Q: What is the target, and where does the antibody sit on it?

A: It is a bacterial WGR domain-containing protein, possibly just one domain of it. The modelled site spans several strands, an adjoining loop and an acidic stretch near the C-terminus.

Q: Here is the target sequence: MLKRRFEFVSGKSYKFWEIAVSGCQVTVTFGRIGTDGQSQAKTFHNDDEAARHAAKQVAAKTKKGYAEVDCSEVATA

And the starting antibody Fv, numbered sequentially along each chain: VH: QVQLVQSGAEVKKPGASVKVSCKAFGYTFINHTIHWVRQAPGQGLEWVGWIYQRYGITRYAQKFQGRVTMTRDTSISTAYMELSRLRSDDTAVYYCARPGPYPSIGLNSWGQGTMVTVSS VL: DIQMTQSPSSVSASVGDRVTIACQASQYISNFLNWYQQRPGKAPQLLIYKASTLQSGVPSRFSGSGSGTDFTLTINSLQPEDFATYYCQQDYSEVVTFGGGTKLEIK

Predicted starting complex, target first:
């Protein structure tokens, strides 16, 4: 449910990385901007482990120059 | 409800340029791409390219490379497609379309189309 | 670019018939294949995405199948509103391509 999207844009490199945490499962989707990318999911022993893993991956991606973007939608109808 | 509203029909002479606009409503414009697809009279659908609104990143079909420019104005949620050095075989209806939000990836929202007629 | 070949280019059928339309990709595209319906004078409408998933509001008489390079759209029990042109489209690559279309006509 809580999907966060990160994008890396440098030179001709245009990539995205998304992470969603649902209970004890972490799902990552990544690829070139403009494509659907690939998804990988991993299930952890409990919700705390999943959350810590997600935070660690976000920190790693941010350190590599990925920037979080607001992918939320404003509903009008 | 996603809505895409295009500019009106254009009549152009060979060698001229045309710029079609596509104003977006009902969603967060910068989060999505807009695709441009054309259809010559009695013919099939032909993809022209897409633009990702957040950065203005584009990809064009090879046959249009060098003649098409896609831009946007994020302040008015409007995408543009400009086609230069027009020829009679560029006569077509030009559509803008948006891919659906996750989990749908198909072009599920289409503008009404803009007829561009190129004649001498 | 990935070429999409549709067959047949046209088909004539009666209300109540079952129709099958084929689409073949020139290379592997997994299930990144969409189907569109276009009625005369109208913009195309998405019918099916990811090869087999019906778009919201699409009647259950439409179905899609296939993976890899060979895909099929099936319409069971044709209705008068189904007489239109149908297009497949891949979005596996960032360069999108459409099939040539299949015109479905009333017999």
């Amino acid at each position: 449910m809580l999907k966060r999207r990160f994008e890396f844009v440098s030179g001709k490199s245009y990539k995205f990385w998304e992470i969603a945490v649902s209970g004890c499962q972490v799902t990552v989707t990544f690829g070139r901007i403009g494509t659907d990318g690939q998804s990988q999911a991993k299930t952890f022993h409990n919700d705390d482990e999943a959350a810590r893993h997600a935070a660690k991956q976000v920190a790693a991606k941010t350190k590599k120059g990925y920037a979080e973007v607001d992918c939320s939608e404003v509903a009008t109808a | 409800q996603v809505q895409l509203v295009q500019s009106g029909a254009e009549v152009k002479k060979p060698g001229a340029s045309v710029k079609v606009s596509c104003k977006a409503f009902g969603y967060t414009f910068i989060n999505h791409t807009i695709h441009w697809v054309r259809q010559a009279p009695g013919q099939g659908l032909e993809w022209v390219g897409w633009i990702y609104q957040r950065y203005g990143i584009t990809r064009y079909a090879q046959k249009f490379q060098g003649r098409v420019t896609m831009t946007r104005d994020t302040s008015i949620s409007t995408a543009y497609m400009e086609l230069s050095r027009l020829r009679s075989d560029d006569t077509a209806v030009y559509y803008c379309a948006r891919p659906g939000p996750y989990p749908s990836i198909g072009l599920n929202s289409w503008g009404q189309g803009t007829m561009v007629t190129v004649s001498s | 670019d990935i070429q999409m070949t549709q067959s047949p280019s046209s088909v004539s059928a009666s209300v109540g018939d079952r129709v099958t339309i084929a689409c073949q990709a020139s290379q592997y595209i997994s299930n990144f294949l969409n189907w569109y319906q276009q009625r005369p004078g109208k913009a195309p409408q998405l019918l099916i995405y990811k090869a087999s998933t019906l778009q919201s509001g699409v009647p259950s008489r439409f179905s899609g199948s296939g993976s890899g390079t060979d895909f099929t759209l099936t319409i069971n029990s044709l209705q008068p509103e189904d007489f239109a042109t149908y297009y497949c489209q891949q979005d596996y690559s960032e360069v999108v391509t459409f099939g040539g279309g299949t015109k479905l006509e009333i017999k």

What do the comparisons rest on?

A: The structures are predicted, and every binding outcome is inferred from them rather than measured.

Q: With the starting design as the current lead, is VH Arg54→Trp + VH Arg59→Trp a stronger binder or a weaker one?

A: A far weaker one, by prediction. Both positions are in CDR-H2. VH Arg54 forms a salt bridge with target Glu7 and rests against target Val69, while VH Arg59 lies near the like charge of target Arg32. The variant cannot be placed reliably, so its contacts are unknown. Losing the salt bridge may outweigh any relief from repulsion.

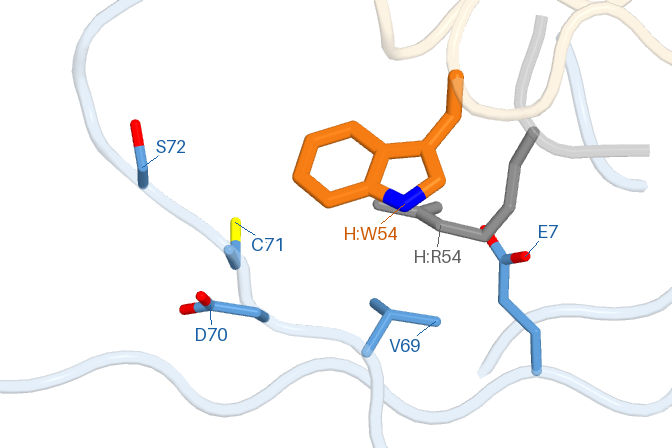
VH Arg54→Trp, with the old side chain gray, the new one orange and target residues, including Glu7 and Val69, blue. These views use one predicted model apiece and draw its polar contacts as dashes; the discussion ignores those that don't recur across predictions.

Q: Does VH Asn31→Gln hurt or help binding?

A: It is predicted to hurt. In CDR-H1, Asn31 touches target Cys71 and hydrogen-bonds to target Glu73 and the backbone of target Ser72. Glutamine keeps the amide but adds a carbon, perhaps overshooting those partners, though there is no dependable pose to confirm that.

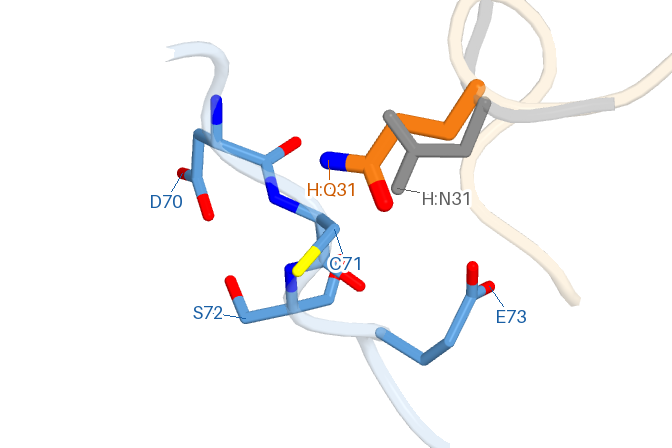
VH Asn31→Gln, overlaid on the earlier pose beside target Cys71, Ser72 and Glu73.

Q: Should I expect VH His32→Tyr + VH Ile105→Ser + VL Phe32→Ser to leave binding intact, or change it?

A: Expect a change for the worse. VH His32 in CDR-H1 hydrogen-bonds to target Glu73. VL Phe32 in CDR-L1 lies against target Asp36, which VH Ile105 in CDR-H3 only grazes. Disturbing the histidine's bond could be costly, but the new placement is uncertain and no single mutation can be blamed.

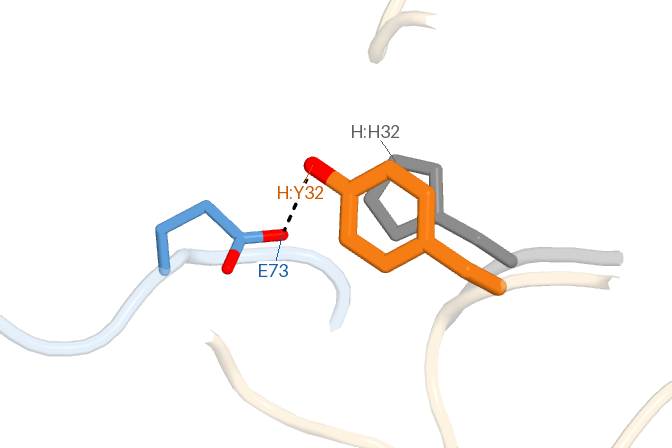
VH His32→Tyr beside target Glu73.

Q: Which describes VH Arg54→Tyr: stronger than the current lead, or weaker?

A: Far weaker in the prediction, with no trustworthy pose. Tyrosine can pack and donate a hydrogen bond, but it cannot form arginine's salt bridge with target Glu7. This lone mutation shows that the position is sensitive, probably because of that charge pair.

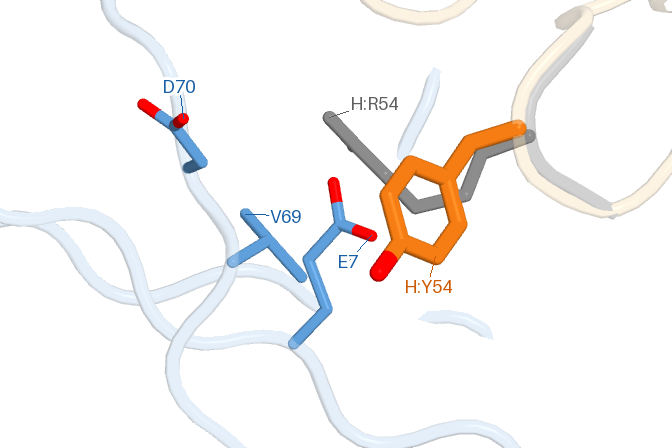
VH Arg54→Tyr, overlaid on the earlier pose near target Glu7, Val69 and Asp70.

Q: Say whether VH Thr28→Leu + VH His32→Arg + VL Phe32→His hurts or helps.

A: It hurts predicted binding, so the starting design remains the current lead. VH Thr28 in CDR-H1 hydrogen-bonds to the target backbone at Ser72 and Val74, and leucine has no hydroxyl for that job. The other mutations alter side chains facing target Glu73 and Asp36. Without a reliable pose, the cause stays open.

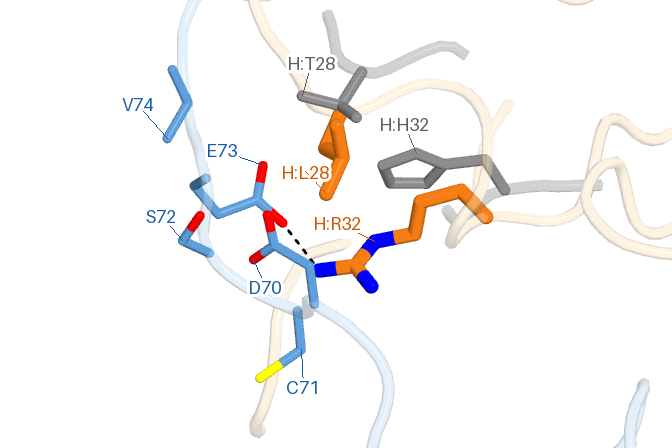
VH Thr28→Leu + VH His32→Arg along target Asp70 to Val74.

Q: Would VH Tyr102→Ser + VL Phe32→Ser leave binding intact, or change it?

A: It is predicted to change it for the better. In CDR-H3, Tyr102 only brushes target Lys3, whereas Ser102 hydrogen-bonds to target Glu18 and, through its backbone, to that lysine. VL Ser32 gives target Asp36 a hydrogen bond where phenylalanine offered only packing. Small hydroxyl side chains seem to suit these carboxylates, although neither mutation can be credited alone. Both enter the current lead.

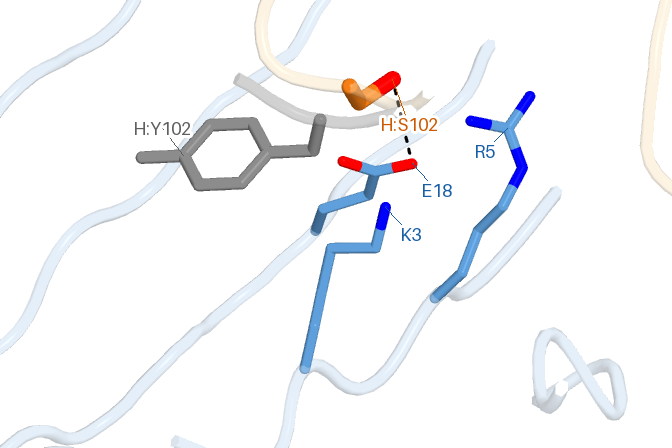
VH Tyr102→Ser near target Lys3, Arg5 and Glu18, with the old binder overlaid on the new pose.

Q: Is VH Tyr27→Phe + VH Thr28→Arg + VL Glu94→Asp stronger or weaker than that lead?

A: Stronger, as modelled, and all three carry forward. VH Arg28 forms a salt bridge with target Asp70 and hydrogen-bonds to target Ser72 and Glu73. Nearby, VH Asn31 trades contact with target Cys71 for a bond to the backbone of target Asp70. Either ring at VH position 27 merely skims target Glu73.

In CDR-L3, VL Asp94 keeps the salt bridge with target Arg32, bonds to target Tyr14 and touches target Thr35. A positive charge beside the acidic stretch is a plausible source of the gain, but it is not isolated here.

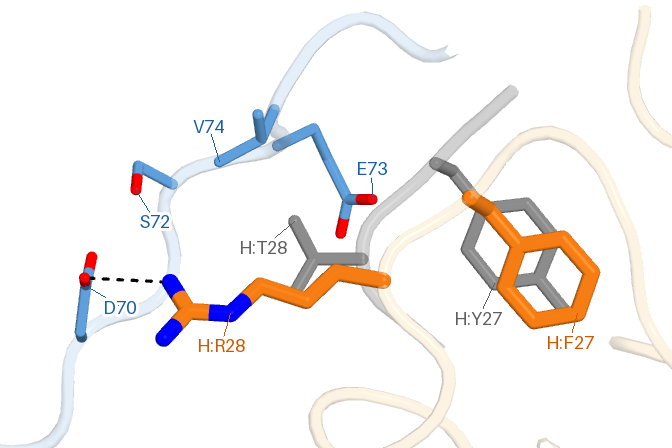
VH Tyr27→Phe + VH Thr28→Arg beside target Asp70, Ser72, Glu73 and Val74.

Q: Does VH Asn31→Leu + VH Tyr55→Asn + VL Asp94→Phe help or hurt?

A: It hurts computed binding, and the pose shifts. VH Leu31 lies against target Arg5 and Cys71 without asparagine's hydrogen bonds. In CDR-H2, Tyr55 bonds to target Glu7 and covers target Val9, while the shorter Asn55 makes no lasting contact. VL Phe94 gives up the salt bridge and leans on target Lys12 and Tyr14. The new packing apparently fails to repay the lost polar contacts.

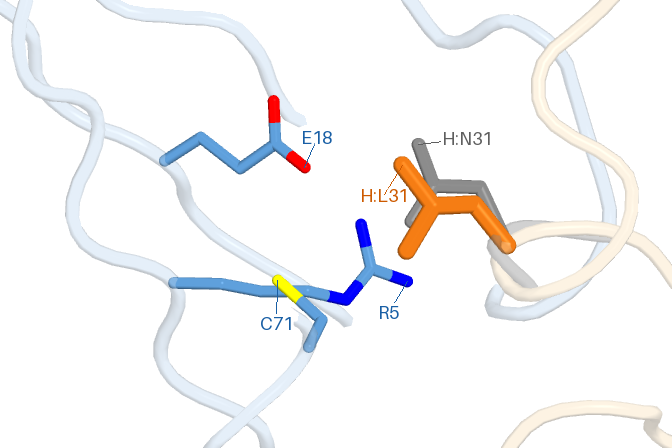
VH Asn31→Leu near target Arg5, Glu18 and Cys71, with the old binder overlaid on the new pose.

Q: Should I expect VH Arg28→His + VH Ile57→Val + VL Ser32→His to preserve binding or alter it?

A: Expect it to weaken. VH His28 still contacts target Ser72, Glu73 and Val74, but the salt bridge with target Asp70 is gone. VH Val57 in CDR-H2 meets target Tyr14 as isoleucine does, and VL His32 keeps the hydrogen bond to target Asp36. That makes the missing bridge the likeliest explanation, despite some added packing elsewhere.

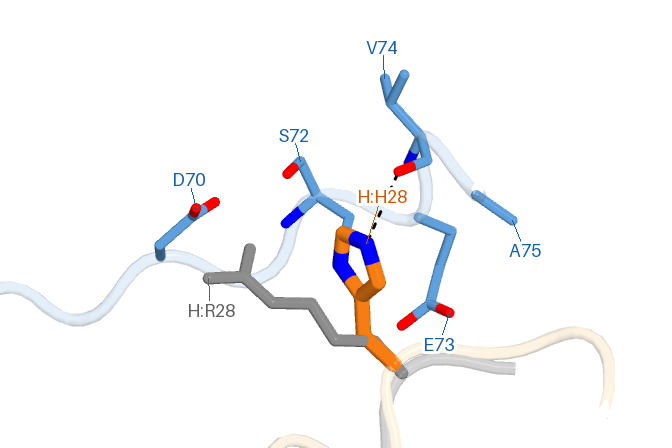
VH Arg28→His beside target Asp70, Ser72, Glu73 and Val74.

Q: Is VH Arg54→Val + VH Arg59→Ile a stronger binder or a weaker one?

A: It is predicted to be much weaker. These hydrocarbon side chains can reproduce neither the salt bridge from VH Arg54 to target Glu7 nor the hydrogen bond VH Arg59 makes to target Tyr14 in the current lead. No clear pose emerges, but the result fits the other replacements of VH Arg54.

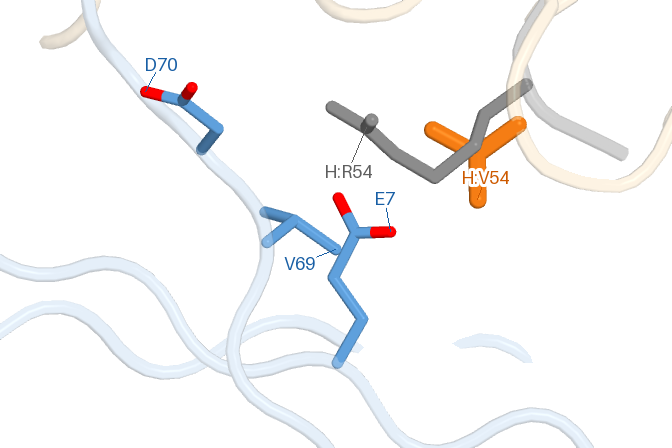
VH Arg54→Val near target Glu7, Val69 and Asp70.

Q: Say whether VL Asp94→Glu helps or hurts.

A: Neither: predicted binding is about the same, and the current lead keeps aspartate. Glutamate retains the salt bridge with target Arg32 and lies along it, while losing the contacts with target Tyr14 and Thr35. Since this restores the starting residue at no evident cost, the earlier gain probably came from the CDR-H1 pair.

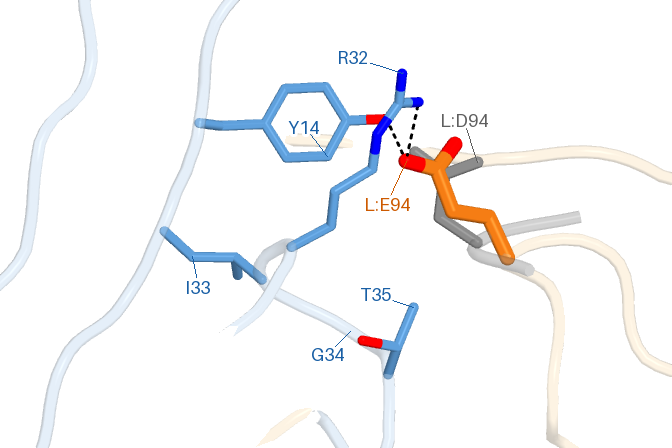
VL Asp94→Glu beside target Tyr14, Arg32 and Thr35.

Q: Would VH Arg28→Lys + VH Tyr55→Arg + VL Asn31→Phe leave binding intact, or change it?

A: Change it for the worse, by prediction, and the pose differs. VH Lys28 pairs with target Glu73 instead of Asp70 and comes near the positive charge of target Lys3. VH Arg55 forms a salt bridge with target Glu7 and still touches target Val9. VL position 31, in CDR-L1, has no consistent contact either way. Charge pairing alone seems insufficient; shape and placement probably matter too.

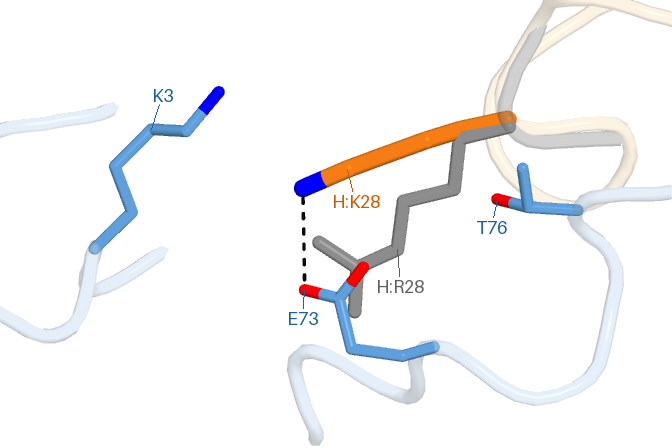
VH Arg28→Lys near target Lys3, Glu73 and Thr76, with the old binder overlaid on the new pose.

Q: Which describes VH Phe27→Met + VL Asp94→Asn: stronger or weaker?

A: Neither; it is predicted to bind equivalently, so the current lead stands. VH Met27, like phenylalanine, hardly reaches the target. VL Asn94 rests on target Gly34 and loses aspartate's contacts, including the bridge to target Arg32. That bridge appears dispensable, unless the methionine compensates.

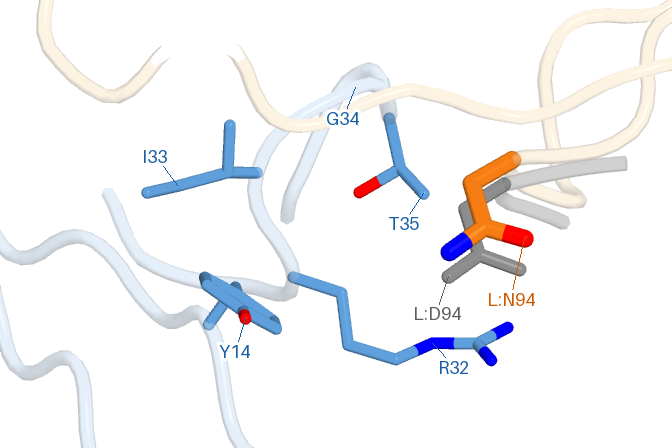
VL Asp94→Asn beside target Tyr14, Arg32 and Gly34.

Q: Does VL Asp91→Ser hurt or help?

A: It helps predicted binding greatly and joins the current lead. In CDR-L3, Asp91 shares a backbone-to-backbone hydrogen bond with target Asp36, and their negative charges lie close together. Serine keeps that bond, removes the charge and adds another hydrogen bond to the same residue. Turning repulsion into attraction likely explains the large gain.

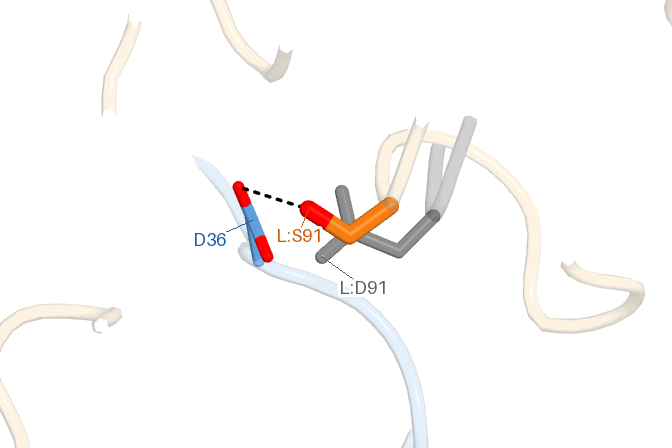
VL Asp91→Ser beside target Asp36.

Q: Should I expect VH Tyr52→His to leave binding intact, or change it?

A: Expect a large change for the worse. In CDR-H2, Tyr52 hydrogen-bonds to target Glu7 and presses against both it and target Ile33. Histidine scarcely reaches either, presumably because it is shorter. VH Arg28 also loses packing against target Glu73, and bonds gained by VH Arg59 and VL Asp94 to target Tyr14 do not appear to compensate.

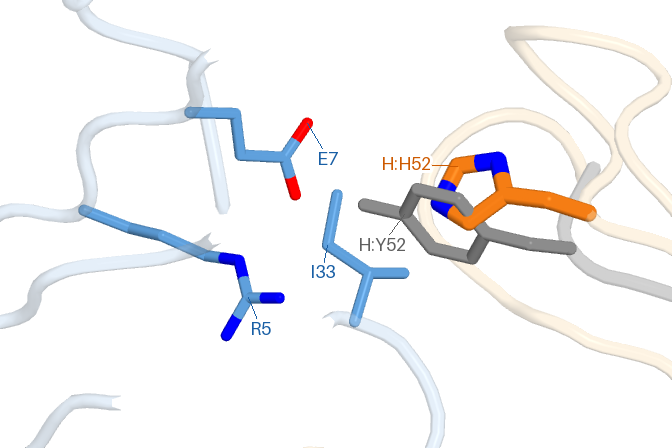
VH Tyr52→His near target Arg5, Glu7 and Ile33.

Q: Which design comes out best overall?

A: The one carrying VH Tyr27→Phe + VH Thr28→Arg + VH Tyr102→Ser + VL Phe32→Ser + VL Asp91→Ser + VL Glu94→Asp. It is predicted to bind far better than the start, with a confidently modelled interface.

Its sequence is: VH: QVQLVQSGAEVKKPGASVKVSCKAFGFRFINHTIHWVRQAPGQGLEWVGWIYQRYGITRYAQKFQGRVTMTRDTSISTAYMELSRLRSDDTAVYYCARPGPSPSIGLNSWGQGTMVTVSS VL: DIQMTQSPSSVSASVGDRVTIACQASQYISNSLNWYQQRPGKAPQLLIYKASTLQSGVPSRFSGSGSGTDFTLTINSLQPEDFATYYCQQSYSDVVTFGGGTKLEIK

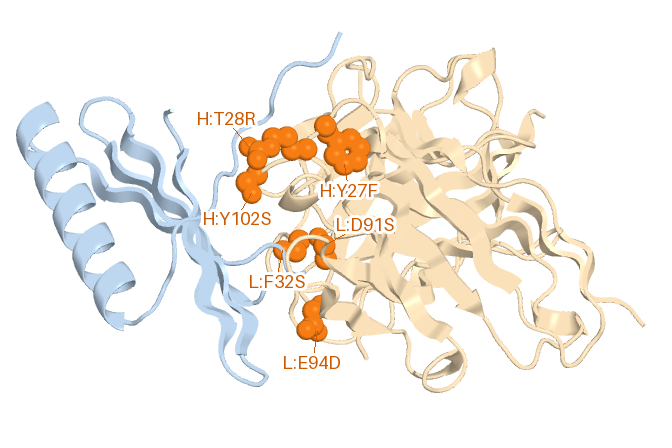
The whole final complex, with the target pale blue, the binder pale orange and side chains that differ from the start as orange spheres.

Q: What does this target want from a binder?

A: The predictions favor well-placed partners for three acidic patches. At target Glu7, they favor arginine at VH 54 and tyrosine at VH 52, each very costly to replace on its own. VH Tyr55 bonds to the same glutamate, while VH Trp50 and Ile57 supply packing nearby.

At target Asp36, they favor small, neutral hydrogen-bond donors, most clearly VL Ser91, accompanied by VL Ser32 and VH Ser104. Along target Asp70 to Val74, they favor VH Arg28, Asn31 and His32, although only the asparagine is tested alone. VH Ser102 adds a bond to target Glu18, while VH 27 and VL 94 tolerate some variation.

They argue against an acid facing target Asp36, an uncharged residue at VH 54, a shorter ring at VH 52 or a longer amide at VH 31.